# An antibody Fv against an Anoxybacillus iron-sulfur cluster biosynthesis protein

A glutamate stands out among the leucines and valines on the strands of this site. It belongs to our target, an iron-sulfur cluster biosynthesis family protein from Anoxybacillus. All structures and binding effects here are computed, and none has been tested experimentally.

Target sequence: MIITNEAKEALKEILKEYGKTGIRFSAADNTPVALSLDAPEATDRVEIINGIQVAMDEQALVLLEQVTLDVEETEEGLQLVLVGG

Starting Fv: VH: QVQLQESGPGLVKPSETLSLTCTVSGFSIRGSYWSWIRQPPGKGLEWIGYIHSSGRTNFHSPLKSRVTISVDTSKNQFSLKLSSVTAADTAVYYCAKIGFLLFIGGPPANYFDYWGQGTLVTVSS VL: DIQMTQSPSSLSASVGDRVTITCRASENIGYTLAWYQQKQGKAPKLLLYAVDKLADGVPSRFSGSGSGTDYTLTISSLQPEDFATYFCQHSDYGTFTFGQGTKLEIK

This is the structural model for those sequences.
């Protein structure tokens, strides 16, 4: 997984606002992955990616291998987006 | 530069199995979704199915009972088998890579960002 | 399953014309729509994804718009190389559906 510099800056602001230290990805049924600010679980793979602590469950780790976390500017402001492949 | 190349027999007899291989270069097959699409001569596009290198699959419902898609990560290839072919299966067969864009909290927008050149398979006695 | 209906099925236009091709979904599909160009005897090529996002290397004369069930592909100034068949496509993580295509002929 790649995190862009733009996504890193957006994530730093989000993590500061909610008093959290990192992000967590988990597999979900109706979307490739889900993003939360929950603490890592015992079986997660935890990595530092572009200065951001990222926890991934076993399925998310495989699904995110070829994925970039970026931002997209919208009318409502910057939104986090995953771009695969 | 991502490149896909279809290979396999261009002529298949009725009732036999159509078998194609897609070779991927310039990109690892791991961590992505890969698809087969076909186009009968002079007709539109029909999605056949996909595979993720993790083993996740889905198939176009009318074809599902006759379709097998497999991946060989060591060769950077994926393949199609279509059993019990008829003249209706005569088409240009494409392999393609599935790209996606997912806003957090939204549905994925999936699309075919890279295509092979296509290979014509004719079903004839 | 969701059906994608394109219109017109064919059209002819002159170089420099503004061309609009429409795609109608049988239900609300949000941003889950892509457009492809296919020249005679060649593979389809991605033009636009997520309604309005231009694929790499695609000229800026191509644009997309729409929401809900009604979507459009626009070519702002038609060029001779734009002679092709155009397809829309919807997807979710389960299935893929193409429109039946629109053939564009250059006068």
């Amino acid at each position: 997984m790649i995190i862009t510099n733009e996504a890193k800056e957006a994530l730093k602001e989000i993590l500061k606002e909610y008093g959290k230290t990192g992000i967590r990805f988990s597999a979900a049924d109706n979307t490739p992955v889900a993003l939360s600010l929950d603490a890592p679980e015992a079986t997660d793979r935890v990595e530092i990616i572009n200065g951001i602590q990222v926890a991934m469950d076993e399925q998310a780790l495989v699904l995110l291998e070829q994925v970039t976390l970026d931002v997209e500017e919208t009318e409502e402001g910057l939104q986090l987006v995953l771009v695969g492949g | 530069q991502v490149q896909l190349q279809e290979s396999g027999p261009g002529l298949v007899k009725p009732s036999e199995t159509l078998s194609l291989t897609c070779t991927v270069s310039g990109f690892s097959i791991r961590g992505s979704y890969w698809s087969w699409i076909r186009q009968p001569p002079g007709k539109g596009l029909e999605w056949i199915g996909y595979i993720h290198s993790s083993g996740r699959t889905n198939f176009h419902s009318p074809l599902k009972s006759r379709v097998t898609i497999s991946v060989d990560t060591s060769k950077n290839q994926f393949s199609l088998k279509l059993s019990s072919v008829t003249a209706a299966d005569t088409a240009v067969y494409y392999c393609a890579k599935i790209g996606f864009l997912l806003f957090i909290g939204g549905p994925p927008a999936n699309y075919f960002d890279y295509w092979g050149q296509g290979t014509l398979v004719t079903v004839s006695s | 399953d969701i059906q994608m209906t394109q219109s017109p099925s064919s059209l002819s236009a002159s170089v420099g014309d503004r061309v609009t091709i429409t795609c109608r979904a049988s239900e609300n599909i949000g941003y889950t729509l892509a457009w492809y160009q296919q020249k005679q005897g060649k593979a389809p090529k991605l033009l636009l994804y997520a309604v309005d996002k231009l694929a790499d290397g695609v000229p800026s004369r191509f644009s997309g718009s729409g929401s809900g069930t009604d979507y459009t592909l626009t070519i702002s100034s038609l060029q001779p190389e734009d002679f092709a068949t155009y397809f829309c496509q919807h997807s979710d993580y389960g299935t893929f559906t193409f429109g039946q295509g629109t053939k564009l002929e250059i006068k």

Numbering runs sequentially along each chain. That glutamate, target E72, forms a salt bridge with light-chain K53. Heavy-chain CDR-H3 lies along the target's 79–84 strand, with F100, L102 and I104 making backbone hydrogen bonds to target G84, L82 and L80. Each variant is built on the current lead and compared with it.

## 1. Heavy-chain F103L

For the F103L variant, predicted binding strength shrinks sharply. The CDR-H3 phenylalanine rests against target E72, T74, Q79 and V81, whereas the leucine variant cannot be placed reliably. This surface probably needs a broad, flat ring.

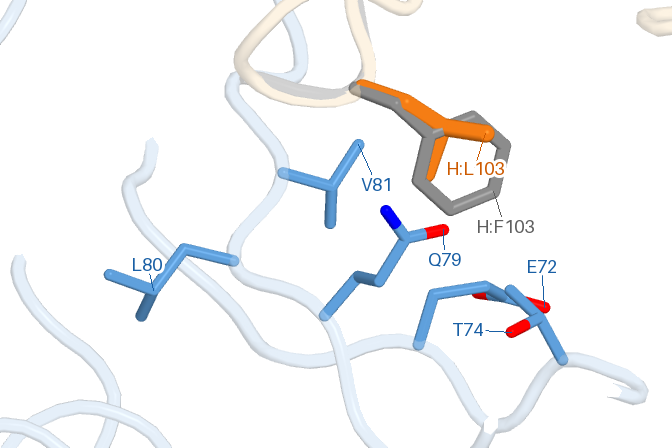
Heavy-chain F103L near target E72, T74, Q79 and V81, with the old side chain gray, the new one orange and target residues blue. Only one of the repeated predictions is pictured each time, with dashes for its possible hydrogen bonds; the text goes by what most predictions agree on, which may be fewer bonds.

## 2. Heavy-chain F100I/F103L/G106T

The F100I/F103L/G106T variant's modeled binding falls far short of the current lead's. It has no dependable placement, having given up the ring at 103 and the one at 100, which covers target V67, L82 and G84. Since F103L is so damaging alone, we learn little about the other two mutations.

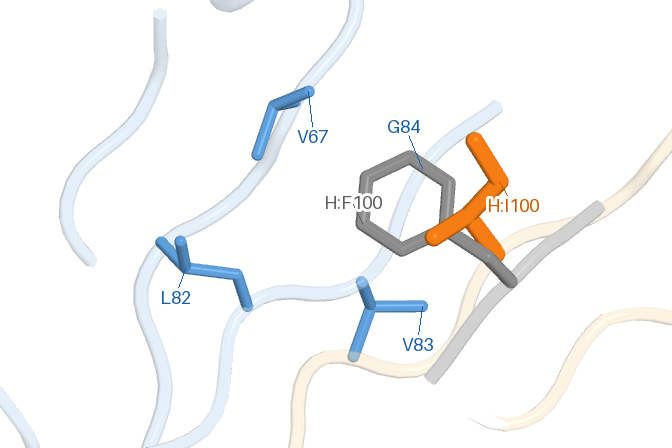
Heavy-chain F100I, overlaid on the earlier pose, near target V67, L82 and G84.

## 3. Heavy-chain G31E

With G31E, the predicted hold on the target is much looser. This CDR-H1 glycine just grazes target V62, L63, E65 and Q66, and replacing it leaves the binding mode uncertain. Glutamate may crowd that surface or repel target E65.

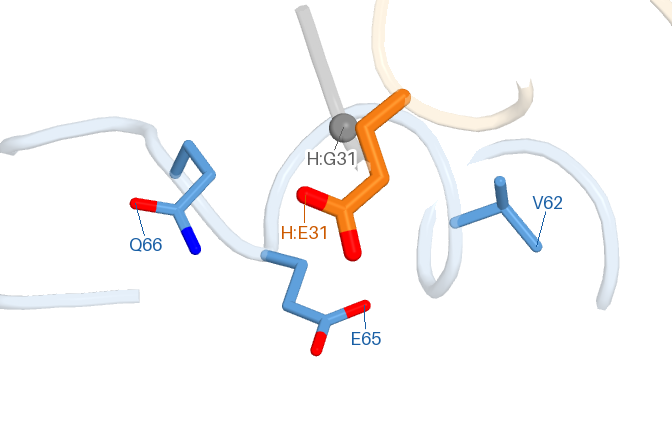
Heavy-chain G31E near target V62, E65 and Q66.

## 4. Heavy-chain F100S/I104G and light-chain Y93W

F100S/I104G/Y93W renders the Fv far less potent in predicted binding, with no convincing complex. Heavy-chain F100 and I104 flank target L82, and I104 also reaches target L35 and L80. Stripping both plausibly costs hydrophobic burial, though enlarging light-chain Y93 in CDR-L3, against target N30, could contribute.

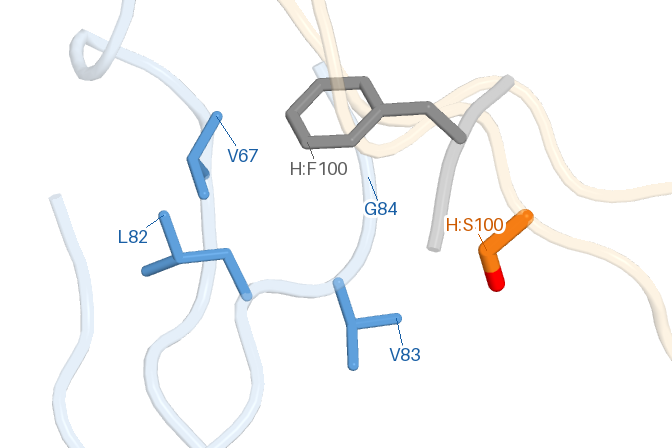
Heavy-chain F100S near target V67, L82 and G84.

## 5. Heavy-chain H52W/L101G/L102W

For H52W/L101G/L102W, computed binding strength drops steeply, and the orientation is unresolved. In the lead, H52 of CDR-H2 meets target L63, L101 meets target V81, and L102 meets target P32 and L82. Either tryptophan might be too bulky, or glycine might loosen the paired strand.

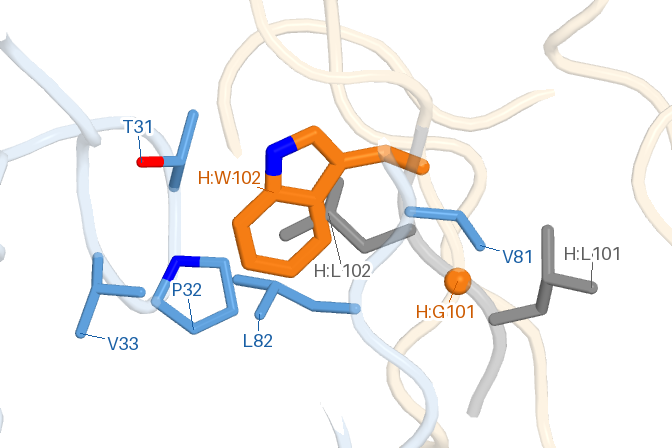
Heavy-chain L102W/L101G near target P32, V81 and L82.

## 6. Heavy-chain F103Y

The F103Y variant is predicted to outperform the current lead. The ring loses target T74 but stays against E72, Q79 and V81, and its new hydroxyl hydrogen-bonds to E72. Giving that carboxylate a partner while keeping the aromatic face likely explains the gain. This variant becomes the lead.

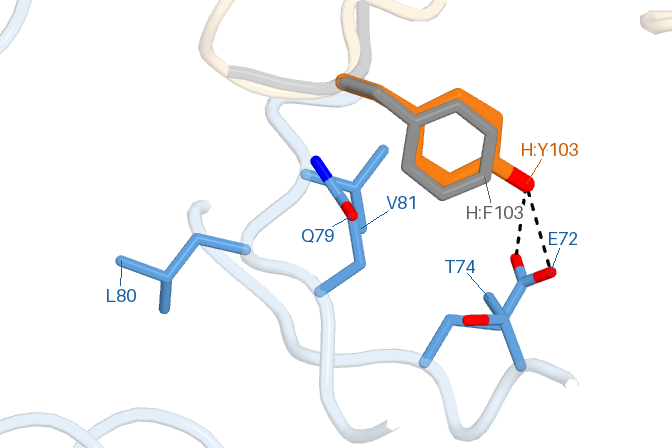
Heavy-chain F103Y near target E72, Q79 and V81.

## 7. Heavy-chain F100H

F100H greatly loosens the modeled hold. Phenylalanine sits against target V67 and G84, while histidine yields no trustworthy arrangement. A smaller, more polar ring seems a poor match for this nonpolar patch.

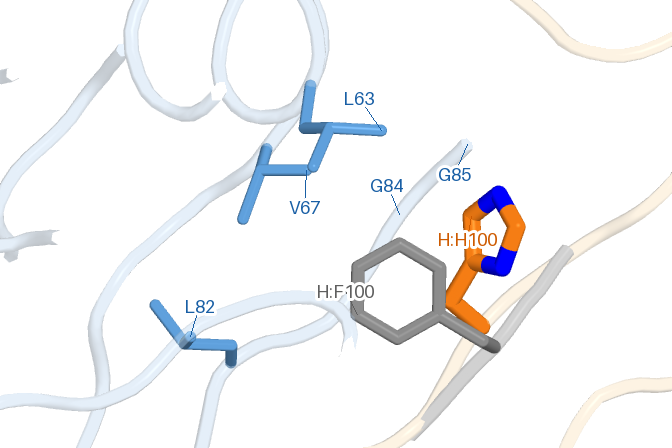
Heavy-chain F100H near target V67, L82 and G84.

## 8. Heavy-chain F27L/L101E/Y103Q

F27L/L101E/Y103Q makes the Fv a much weaker predicted binder, without a settled position. It removes the CDR-H1 ring touching target Q66, puts charge where leucine meets target V81 and V83, and takes away the ring beside target E72. Any of these could be responsible.

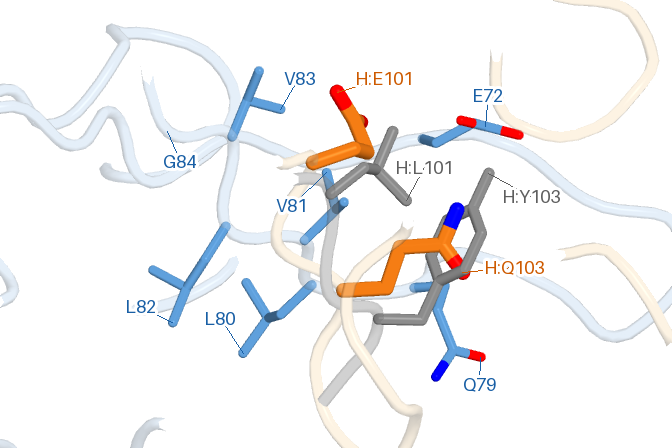
Heavy-chain Y103Q/L101E, overlaid on the earlier pose, near target E72, V81 and V83.

## 9. Heavy-chain L102Y/P108N/N110A

For L102Y/P108N/N110A, predicted binding strength grows. Y102 keeps leucine's packing and backbone bond with target L82 and extends to target T31 and P32. N108 touches target P32 as proline did, and position 110 has no consistent contact either way. Nearby, heavy-chain H52 picks up target V62, while L101 loses target V83. The tyrosine's reach is an attractive explanation, but this variant does not isolate it. All three mutations carry forward.

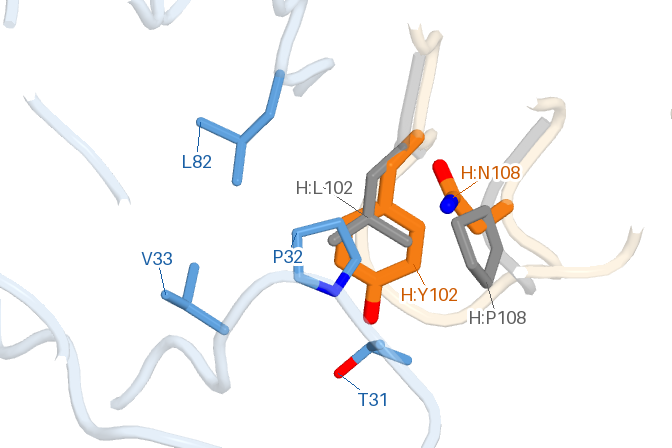
Heavy-chain L102Y/P108N near target T31, P32 and L82.

## 10. Heavy-chain F100M/Y102H/Y103E

The F100M/Y102H/Y103E variant's computed binding badly underperforms the current lead's, and its placement is unreliable. Both rings lying against target P32 and L82 are altered, and a carboxylate replaces the donor to target E72. Repulsion and lost packing are both plausible.

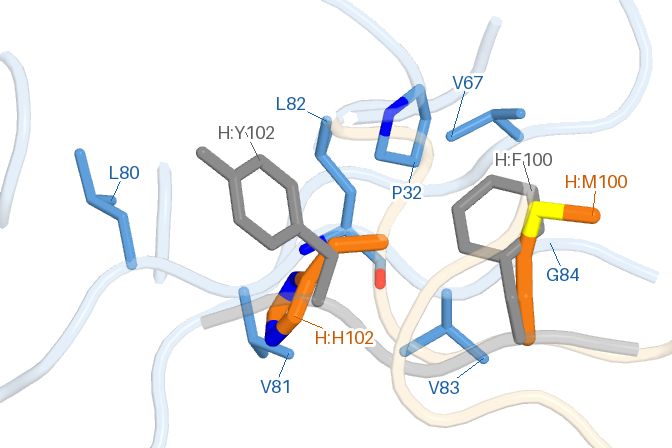
Heavy-chain Y102H/F100M, overlaid on the earlier pose, near target P32, V67 and L82.

## 11. Heavy-chain Y103W

With Y103W, the predicted hold is neither tighter nor looser. Tryptophan preserves the hydrogen bond to target E72 and the packing on E72 and V81, and adds target Q79. Heavy-chain L101 also regains target V83. Either aromatic donor apparently serves, with no clear return on the extra contacts, so tyrosine stays.

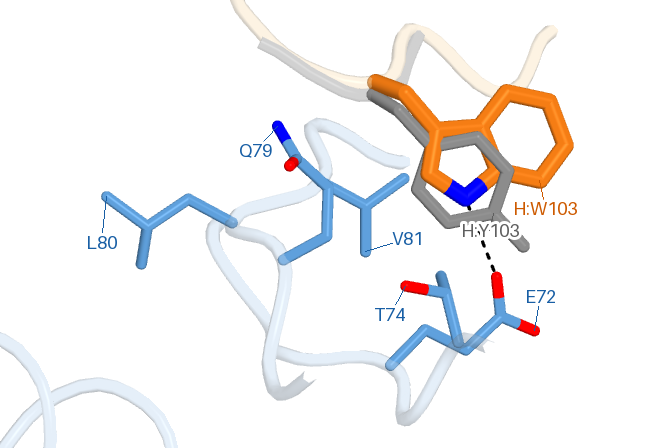
Heavy-chain Y103W near target E72, Q79 and V81.

## 12. Heavy-chain L101I

L101I renders the Fv more potent in modeled binding. Isoleucine spans target V81 and V83, where leucine reaches only V81. Heavy-chain S32 gains a hydrogen bond to the target G85 backbone, although F100 loses target V67. A β-branched side chain may suit this extended stretch of CDR-H3. The mutation joins the lead.

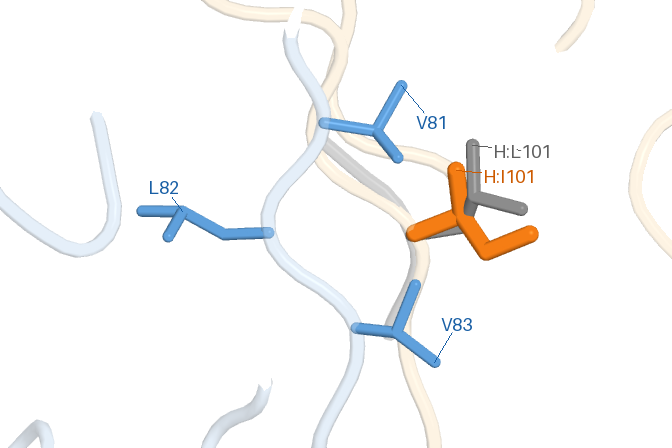
Heavy-chain L101I near target V81, L82 and V83.

## 13. Heavy-chain R56S/I101P/N108P

For R56S/I101P/N108P, predicted binding strength falls a long way. Serine in CDR-H2 drops arginine's hydrogen bond to the target A28 backbone, P101 only brushes target V81, L82 and V83, and P108 still meets target P32. Heavy-chain Y102 gains a bond to the target V33 backbone, but F100 leaves target P32. Proline within the paired strand is a reasonable suspect, though its effect cannot be separated from the others.

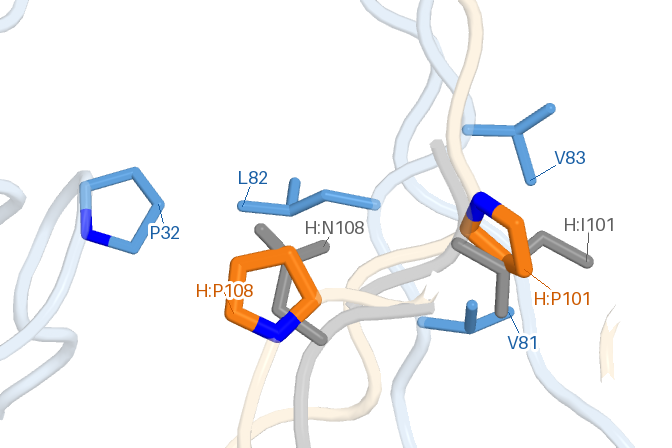
Heavy-chain I101P/N108P near target P32, V81 and V83.

## 14. Heavy-chain Y33F/H52Y and light-chain Y93Q

The Y33F/H52Y/Y93Q variant is expected to bind less well than the current lead. Heavy-chain F33, in CDR-H1, settles more closely on target L63, but Y52 keeps only L63 and loses target V62. Light-chain Q93 gives up the tyrosine's contact with target T31, and heavy-chain R56 loses target A28. These peripheral losses may together outweigh the gain.

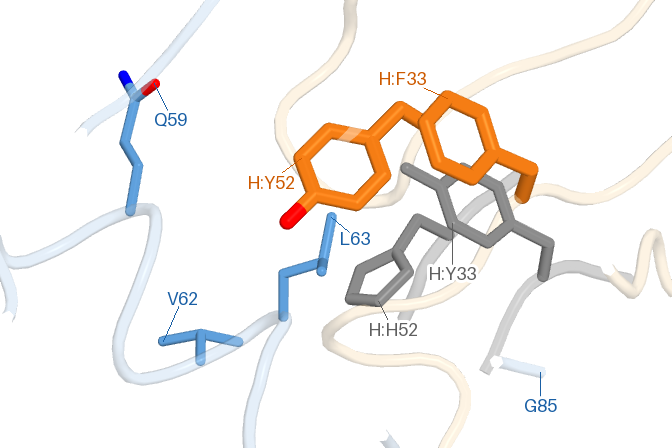
Heavy-chain H52Y/Y33F near target V62 and L63.

## 15. Heavy-chain Y102L

Y102L leaves the computed hold much looser. Leucine retains the packing and backbone bond with target L82 but misses T31 and P32, and the return of heavy-chain F100 to target V67 does not compensate. This reversion isolates the tyrosine's value in the present background, probably as a bridge from the target's strand to its loop.

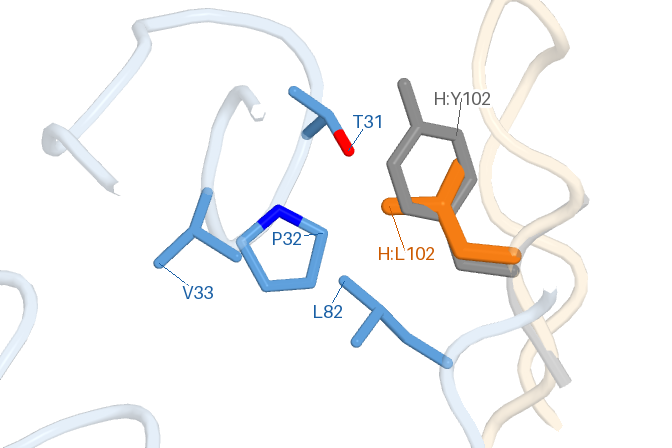
Heavy-chain Y102L near target T31, P32 and L82.

## 16. Heavy-chain I101V

I101V makes the Fv neither more nor less potent in predicted binding. Valine only skims target V81 and L82, heavy-chain S32 loses its bond to target G85, and F100 regains target V67. The contacts do not readily explain the tie, but the shared β-branch may matter more than reach. Isoleucine stays.

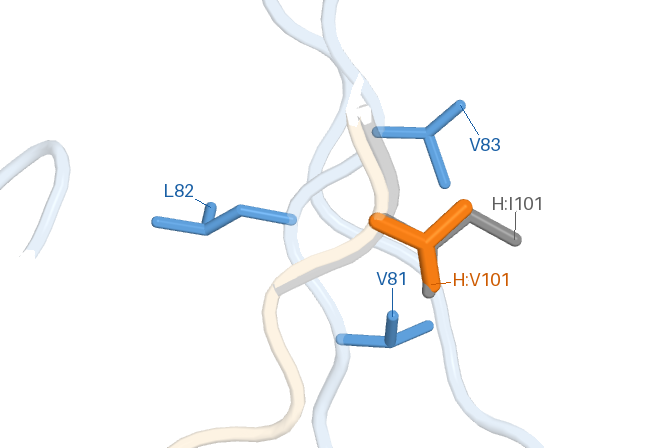
Heavy-chain I101V near target V81, L82 and V83.

## The resulting design

The best design carries heavy-chain L101I/L102Y/F103Y/P108N/N110A. Its interface is modeled with confidence, and its predicted binding is far better than the starting Fv's.

Final Fv: VH: QVQLQESGPGLVKPSETLSLTCTVSGFSIRGSYWSWIRQPPGKGLEWIGYIHSSGRTNFHSPLKSRVTISVDTSKNQFSLKLSSVTAADTAVYYCAKIGFIYYIGGPNAAYFDYWGQGTLVTVSS VL: DIQMTQSPSSLSASVGDRVTITCRASENIGYTLAWYQQKQGKAPKLLLYAVDKLADGVPSRFSGSGSGTDYTLTISSLQPEDFATYFCQHSDYGTFTFGQGTKLEIK

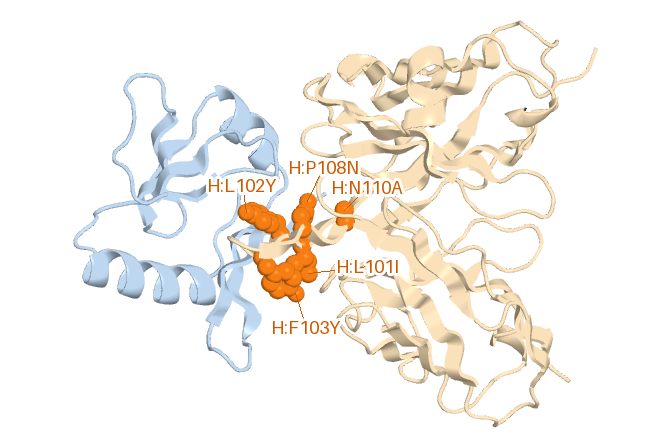
The final complex, with the target pale blue, the Fv pale orange and side chains that differ from the start as orange spheres.

## What this target wants

The predictions favor heavy-chain residues 100–104 paired with the target's edge strand through backbone bonds to G84, L82 and L80. Along that stretch, they favor phenylalanine at 100, isoleucine or valine at 101, and tyrosine at 102 to reach target T31 and P32. Position 103 does best with an aromatic donor to target E72, either tyrosine or tryptophan. Heavy-chain I104, against target L35, L80 and L82, is worth keeping, though it is never varied alone. The same goes for the supporting contacts from heavy-chain H52 and R56 and light-chain Y93, while the light-chain K53 salt bridge is never challenged.

The single mutations argue against histidine at heavy-chain 100, leucine at 102 or 103, and glutamate at 31. Glycine, proline or acidic residues within the paired strand also look unfavorable, although that evidence comes only from combined mutations.